Nanobody mutations against a Monoglobus Mur ligase middle domain protein

An isoleucine on a strand of the target offers a nonpolar foothold in a site bordered by charged and polar loops. The target is a Mur ligase middle domain protein from Monoglobus, possibly a single domain of it, and the binder is a nanobody.

Target sequence: MIRINNSLIINAESPNEIKNVIIDDLDIITCGLSLKSSVTASSIDDSGFLYCIQRGFSTCGSDEIILPQEFKIGWDKKAENIYPCLELVTLMLVSGKTPDEISENIYFYN

Starting nanobody: DVQLQASGGGSVQAGGSLRLSCVASQNLSLASNVGWYRQVPGSQRERVALILDEFPLYAGSVEGRFTISRDNAKNSIYLQMNNLKPEDSAVYYCRAQYYRSYWGQGTQVTVSS

The predicted pose of the binder on its target:
Amino acid sequence: MIRINNSLIINAESPNEIKNVIIDDLDIITCGLSLKSSVTASSIDDSGFLYCIQRGFSTCGSDEIILPQEFKIGWDKKAENIYPCLELVTLMLVSGKTPDEISENIYFYN
Amino acid sequence: DVQLQASGGGSVQAGGSLRLSCVASQNLSLASNVGWYRQVPGSQRERVALILDEFPLYAGSVEGRFTISRDNAKNSIYLQMNNLKPEDSAVYYCRAQYYRSYWGQGTQVTVSS
């Protein structure tokens, strides 16, 4: 799980990570492989995946928002565990990188 | 903007039960998480319960006694509080996170010994 600014990026399969968090103003962004999560991946193959924002969230320290949309992420081969990839892309968005910047400049070696 | 209206607080003796309700002004299915928090004067607000992707999470002090639920058809968030203790006395606030968080106005819970 990753805390950045006023956001908490978590793996949807590890909800126990937050049970002892007392900080009540953090916005939570879940990474998952279902329609329930804030972000997910689809079109997963040996060349990459489609990073999908299913619910909008705040970026750049909370004064900006990113709306539901999709963009492609490349990799050398299909990851066995996609959650680190989802978390890193989400971290870059919250930090203020744009979808185009991420799609053009990020490539995972699995 | 989203408005949250909390209700259901009151006075009860230790061992009693209360049910809190919170009604949202916008489609609750669009919220990424919903929760209940509480605050005692002079202290920071603390998380009591949270529903995250339909998974309920509880503070250790209330686990097994409190149950959070949501009814998207009624745009409502609930907190069933059983076996109440004097240390549960606080103002209880509902919260819903859409793209940002919105808070209810609070409802007072007072548990007497």

Residues are numbered sequentially along each chain, not by an antibody scheme. All structures and mutation effects come from a model that predicts and scores the interface, not from measurement.

At the start, binder Leu52 in CDR2 rests on target Ile10, Ile28 and Thr30. In CDR3, Arg95, Gln97 and Tyr99 hydrogen-bond to target Leu26, Ile28 and Ser58, respectively. Each step mutates the binder's parent sequence, the best design so far, which is replaced only when a variant beats it.

Step 1 puts lysine in place of Leu52, aspartate in place of Glu54 and glycine in place of Arg95, and is predicted to diminish binding greatly. No reliable complex emerges. Likely costs are a charge on the nonpolar patch around target Ile28 and loss of the arginine's bond to the target Leu26 backbone.

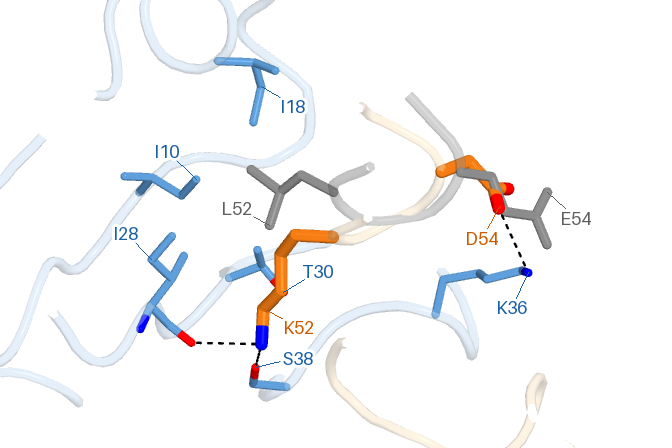
Lysine for Leu52 and aspartate for Glu54 near target Ile28, Thr30 and Lys36, with old side chains gray, new ones orange and target residues blue. In every panel, a dashed line is a polar contact in that particular model; the description keeps to bonds found in a majority of the models.

Step 2, threonine in place of Ser32 in CDR1, leaves predicted binding about the same. Both small hydroxyl side chains only graze target Ile28, Ser38 and Arg55. Some packing elsewhere, including binder Tyr37 against target Asp24, disappears without evident cost.

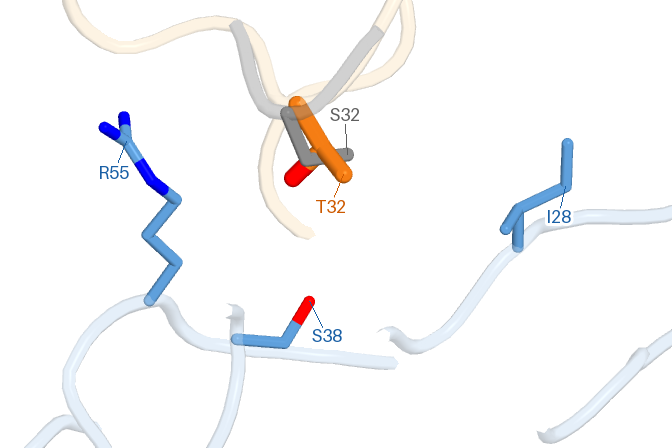
Threonine for Ser32 beside target Ile28, Ser38 and Arg55.

Step 3 combines alanine in place of Asn33 with arginine in place of both Leu50 and Leu52, giving a far poorer predicted binder. The model cannot place it with confidence. All the old residues lie at or near target Ile28, where long, charged side chains are probably hard to accommodate.

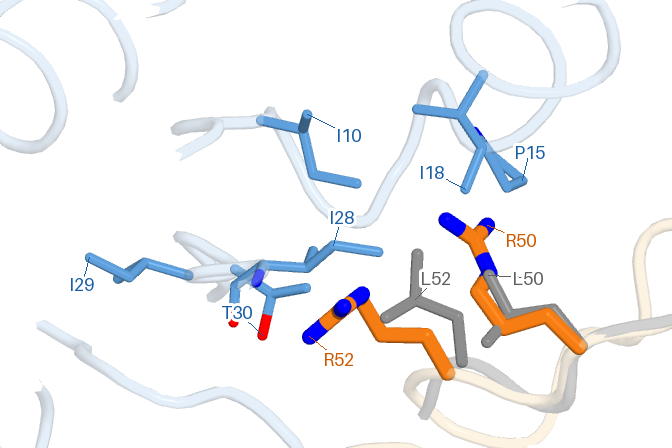
Arginines for Leu50 and Leu52, laid onto the parent's pose near target Ile10, Ile18 and Ile28.

With glutamate in place of Ala31, threonine in place of Leu52 and arginine in place of Gln97, step 4 is expected to reduce affinity sharply. Its pose is uncertain, so the new contacts are unknown. Both the leucine and the glutamine sit against target Ile28 in the parent sequence, and changing them together may undermine that patch.

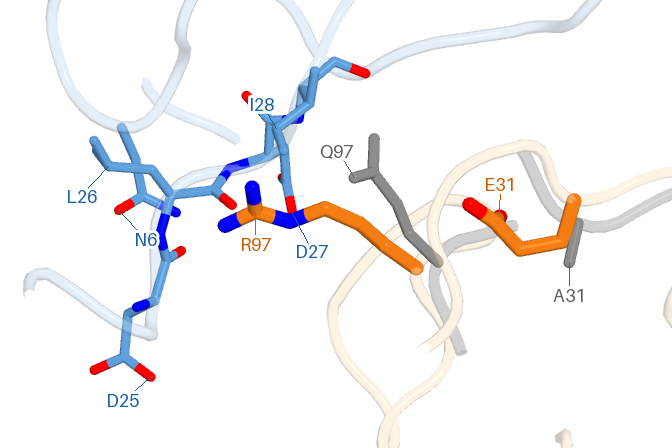
Arginine for Gln97 and glutamate for Ala31, overlaid on the parent's pose with target Leu26, Asp27 and Ile28.

Step 5 puts asparagine in place of Ser32 and is predicted to boost binding greatly. Where serine hardly reaches the target, asparagine hydrogen-bonds to target Ser38 and the Gly56 backbone and lies against Arg55. An amide can both donate and accept hydrogen bonds, which plausibly suits these polar loops. Binder Ser29 also gains a backbone bond to target Arg55, and binder Asp53 a bond to target Ser37. This variant becomes the parent sequence.

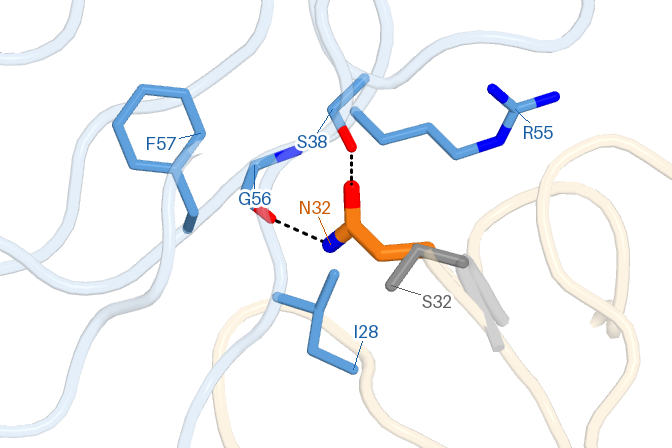
Asparagine for Ser32 among target Ser38, Arg55 and Gly56.

Step 6, with phenylalanine in place of both Ser29 and Leu52 and proline in place of Tyr99, is far inferior by the score. Binder Phe52 still covers target Ile28 and Thr30, but position 29 loses its backbone bond to target Arg55, and position 99 its backbone bonds to target Ser58. Proline has no amide hydrogen to donate, a likely contributor that this step does not isolate.

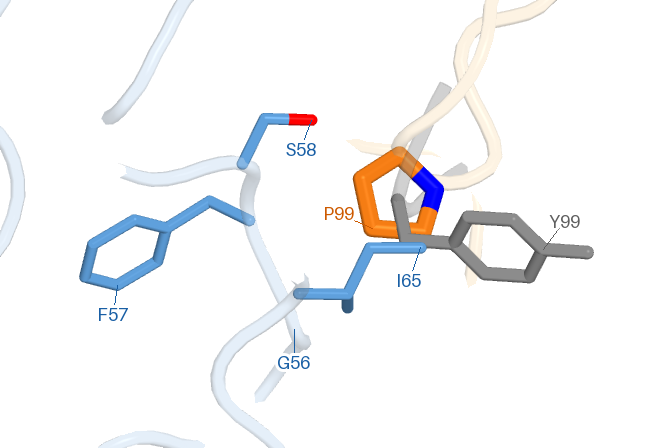
Proline for Tyr99 beside target Phe57, Ser58 and Ile65.

Tyrosine in place of Asn32, in step 7, is predicted to destabilize the complex severely. It keeps the contacts with target Ser38 and Arg55 but bonds to the backbone of Ile28 instead of Gly56. Binder Asp53 also lets go of target Thr30, suggesting that the bulky ring displaces its neighbors.

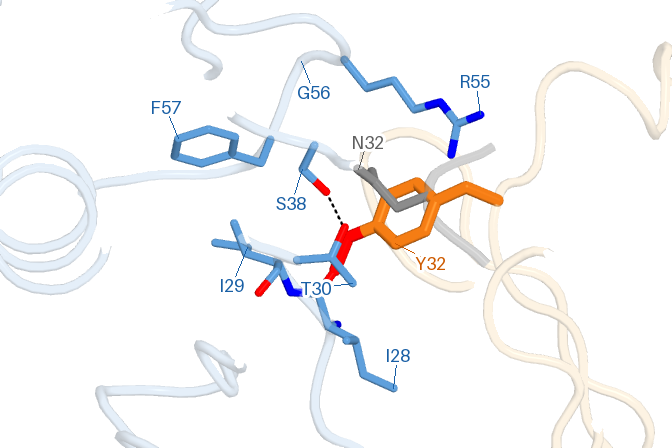
Tyrosine for Asn32 among target Ile28, Ser38, Arg55 and Gly56.

Step 8 puts isoleucine in place of Leu50 in CDR2 and yields a much poorer predicted binder. Leucine's light touch on target Ile18 and Ile28 vanishes, along with hydrogen bonds from other binder residues to target Ser37, Arg55 and Gly56. Branching closer to the backbone may alter how the loops sit, since the direct loss seems too small to explain the result.

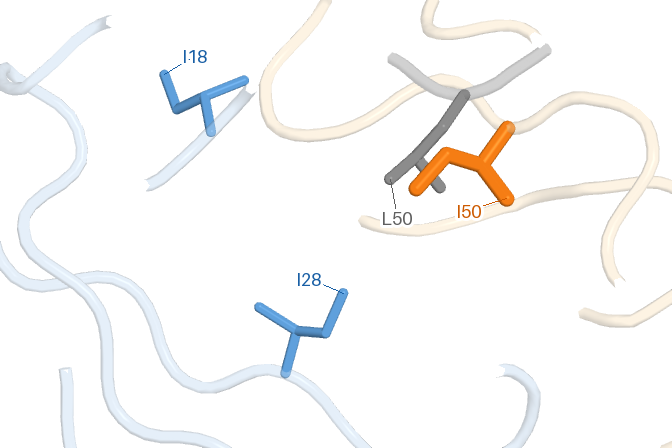
Isoleucine for Leu50 near target Ile18 and Ile28.

In step 9, proline in place of Tyr98 in CDR3 is expected to reduce affinity greatly. Either residue merely brushes target Gly56, yet the same hydrogen bonds are lost as in step 8. Proline's constrained backbone may reshape the loop and disturb its surroundings.

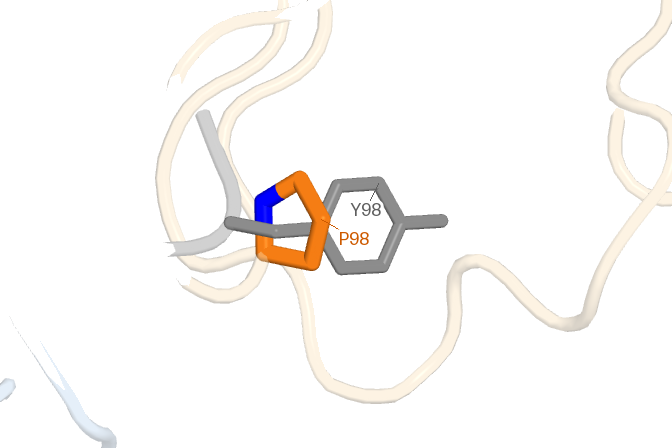
Proline for Tyr98, with no target residue close enough to draw.

Step 10 places alanine, isoleucine and asparagine in place of Ser29, Leu30 and Ala31, respectively, and is predicted to diminish binding markedly. These CDR1 mutations remove the backbone bonds from positions 29 and 31 to target Arg55, while position 30 stays peripheral. Binder Asn32 also loses its bond to target Gly56, which points to a change in the loop's position.

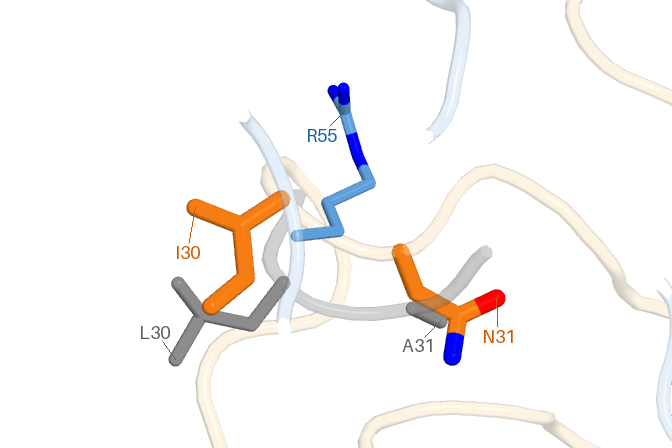
Asparagine for Ala31 and isoleucine for Leu30 beside target Arg55.

Step 11, alanine in place of Tyr99, is predicted to stabilize the complex. Alanine gives up the ring's contact with target Phe57 but still meets Gly56 and Ile65 and retains the backbone bonds to Ser58. The main chain seems to matter most here, although no new contact explains the gain. Ala99 is carried forward.

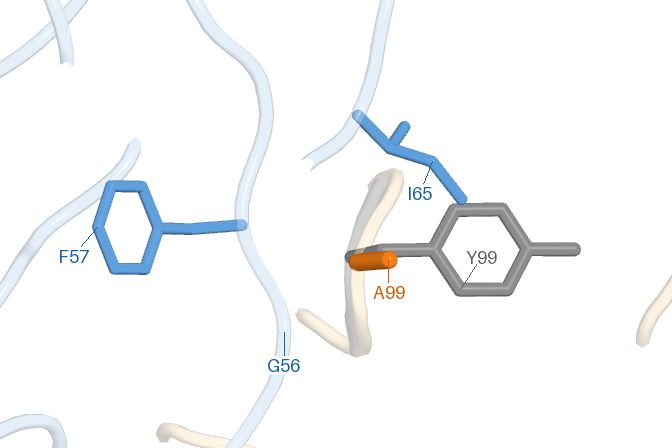
Alanine for Tyr99 beside target Gly56, Phe57 and Ile65.

Step 12 has threonine in place of Asn33, phenylalanine in place of Leu52 and tyrosine in place of Ala99, and is inferior by the score. Binder Thr33 settles against target Ile28, while binder Phe52 leaves that residue and reaches target Pro15 and Ile18. The tyrosine keeps the bonds to target Ser58, but it reverses step 11 and may account for some of the decline.

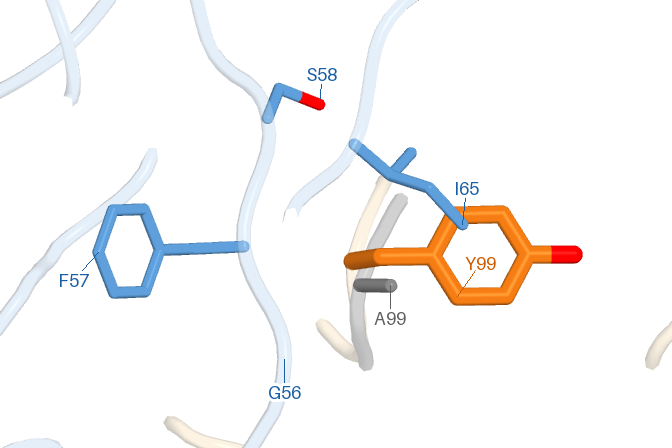
Tyrosine for Ala99 beside target Phe57, Ser58 and Ile65.

With serine in place of Leu52, glutamate in place of Asp53 and isoleucine in place of Arg100, step 13 is a far poorer predicted binder. The nanobody shifts on the site. Serine retains only target Ile28, glutamate lacks the bonds to target Thr30 and Ser37, and isoleucine scarcely reaches target Ile65, where arginine had rested. Reduced nonpolar coverage is one plausible cause.

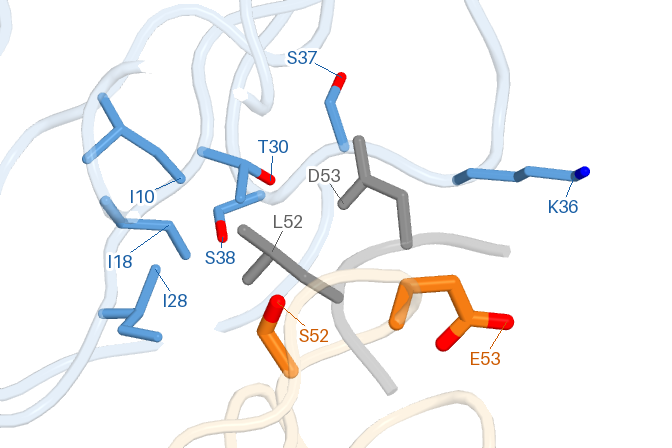
Glutamate for Asp53 and serine for Leu52 near target Ile28, Thr30, Lys36 and Ser37.

Step 14 puts aspartate in place of Ser29, asparagine in place of Leu30 and aspartate in place of Glu54, and is expected to enhance affinity. The CDR1 contacts with target Arg55 are unchanged. Binder Asp54 forms a salt bridge with target Lys36, which the glutamate bridged at the start but only leans on in the parent sequence. That pairing may help, as may negative charge near target Arg55, but neither is tested alone. All three mutations join the parent sequence.

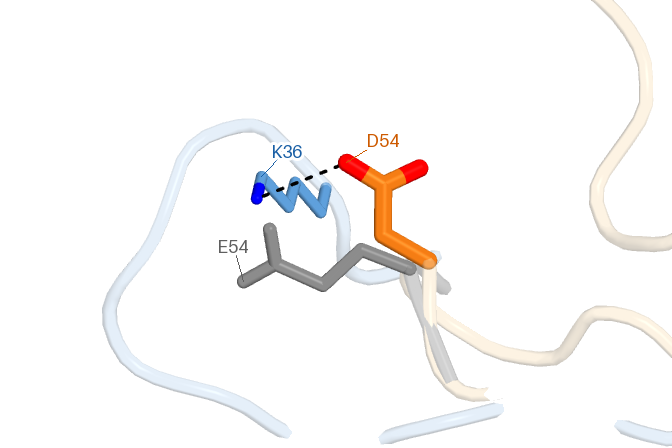
Aspartate for Glu54 beside target Lys36.

Step 15, with glycine in place of Asp29, glutamate in place of Asp53 and alanine in place of Tyr58, is about level by the score and is not kept. Glycine preserves the backbone bond to target Arg55, and binder position 58 remains marginal. This time glutamate maintains the bonds to target Thr30 and Ser37, suggesting that it was not by itself the problem in step 13.

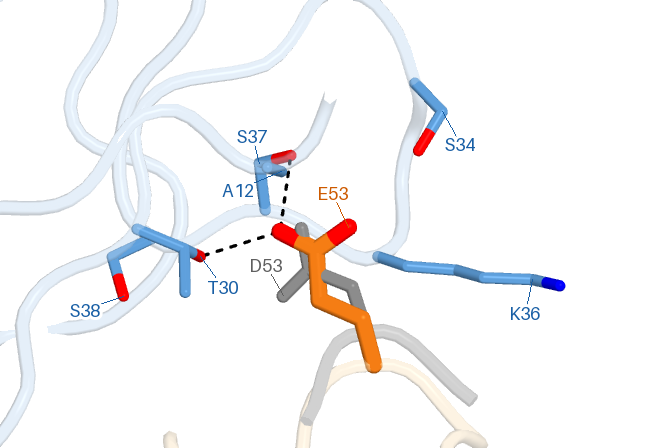
Glutamate for Asp53 among target Thr30, Lys36 and Ser37.

In step 16, glycine in place of Leu50, glutamine in place of Leu57 and leucine in place of Arg95 are predicted to destabilize the complex greatly. Glycine makes no lasting contact, and glutamine trades packing against target Ile18 for a bond to its backbone. Leucine cannot reproduce the arginine's hydrogen bond to target Leu26 or its salt bridge with Asp27. Binder Ala99 also loses its main-chain pairing with target Ser58, so CDR3 may be less well anchored.

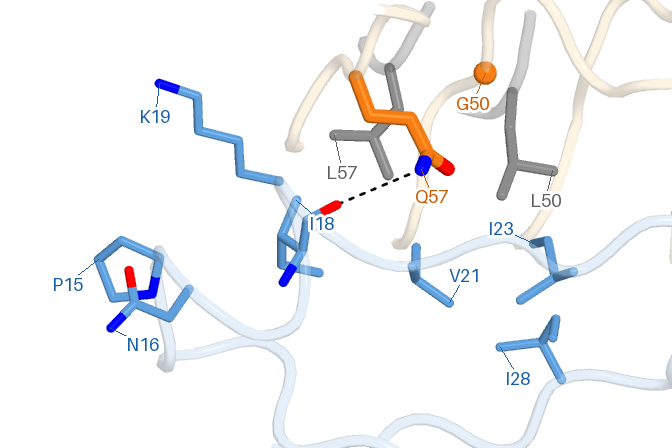
Glutamine for Leu57 and glycine for Leu50 near target Pro15, Ile18 and Ile28.

Glutamine in place of Asn32, in step 17, is predicted to diminish binding steeply. It makes the same kinds of contact with target Ser38, Arg55 and Gly56, so the contacts do not explain the drop. The extra methylene may fit only with strain.

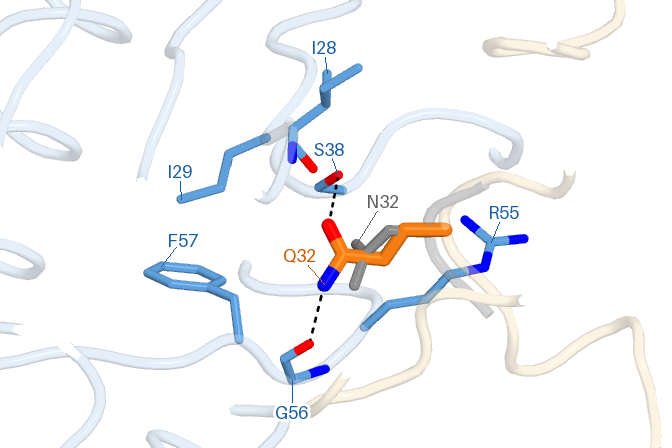
Glutamine for Asn32 among target Ser38, Arg55 and Gly56.

Step 18 puts proline in place of Ala99 and is expected to reduce affinity sharply. Proline adds packing against target Phe57 but forfeits the backbone bonds to Ser58, and binder Asp29 and Asp53 lose their bonds to target Arg55 and Ser37, respectively. With proline now tested alone, the likely lesson is that packing cannot replace main-chain hydrogen bonding here.

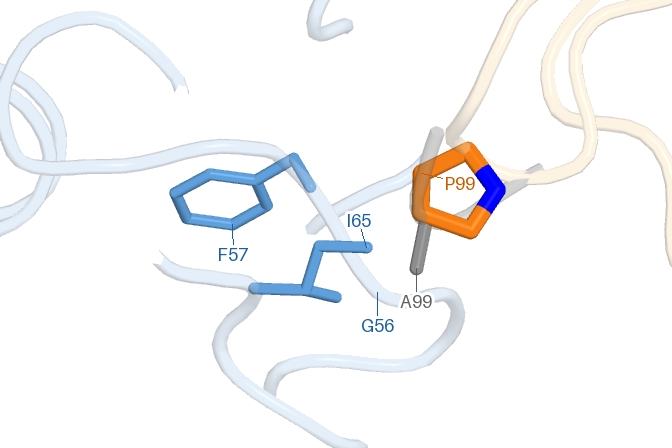
Proline for Ala99 beside target Gly56, Phe57 and Ile65.

Step 19, isoleucine in place of Leu57 in CDR2, leaves expected affinity essentially unchanged, and the parent sequence stands. Isoleucine keeps the contact with target Ile18 and extends to Pro15 and Lys19, while binder Arg47 gains a salt bridge with target Asp24. Either aliphatic side chain appears adequate against this helix.

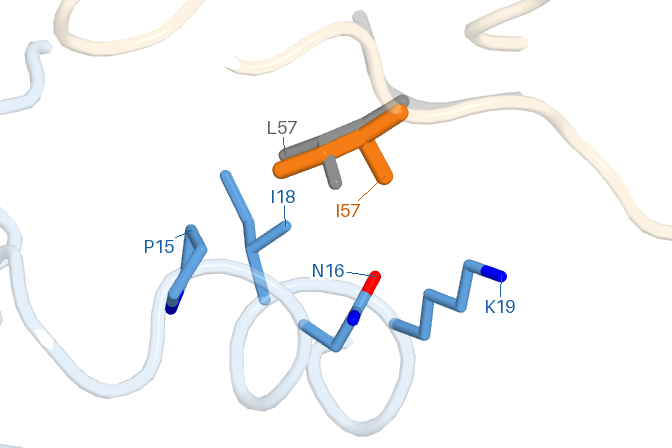
Isoleucine for Leu57 beside target Pro15, Ile18 and Lys19.

The best design overall comes from step 14 and differs from the start by Asp29, Asn30, Asn32, Asp54 and Ala99. It is a far better predicted binder than the starting nanobody, with a confidently modelled interface.

Final nanobody: DVQLQASGGGSVQAGGSLRLSCVASQNLDNANNVGWYRQVPGSQRERVALILDDFPLYAGSVEGRFTISRDNAKNSIYLQMNNLKPEDSAVYYCRAQYARSYWGQGTQVTVSS

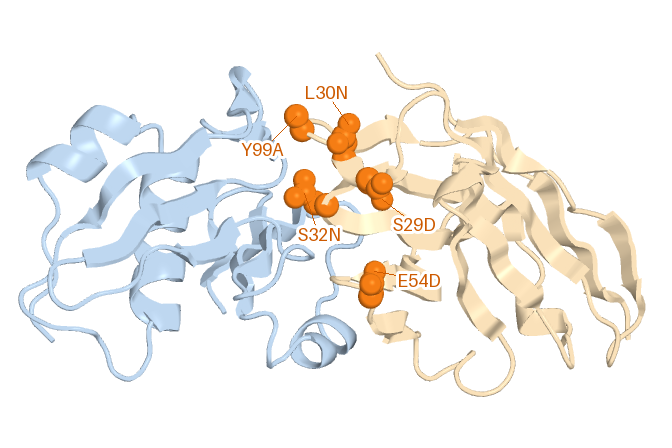
The whole final complex, with the target pale blue, the binder pale orange and side chains that differ from the start as orange spheres.

The predictions favor asparagine at binder position 32, linking target Ser38, Arg55 and Gly56. Serine and threonine appear too short there, and glutamine and tyrosine too large. At binder position 99 they favor a backbone able to pair with target Ser58, with alanine preferred to tyrosine. In CDR2 they favor leucines at 50 and 52 near target Ile28, leucine or isoleucine at 57 against target Ile18, and acidic residues at 53 and 54 facing target Thr30, Lys36 and Ser37. The favored design also keeps binder Arg95, Gln97 and Ser101 as polar partners for target Leu26 through Ile28.

The predictions argue against proline at binder position 98 or 99, isoleucine at 50, and CDR1 changes that break the backbone bonds to target Arg55. They also discourage replacing binder Leu52, Arg95 or Gln97, although those positions, like 53 and 54, change only alongside other mutations, so their individual importance remains an inference.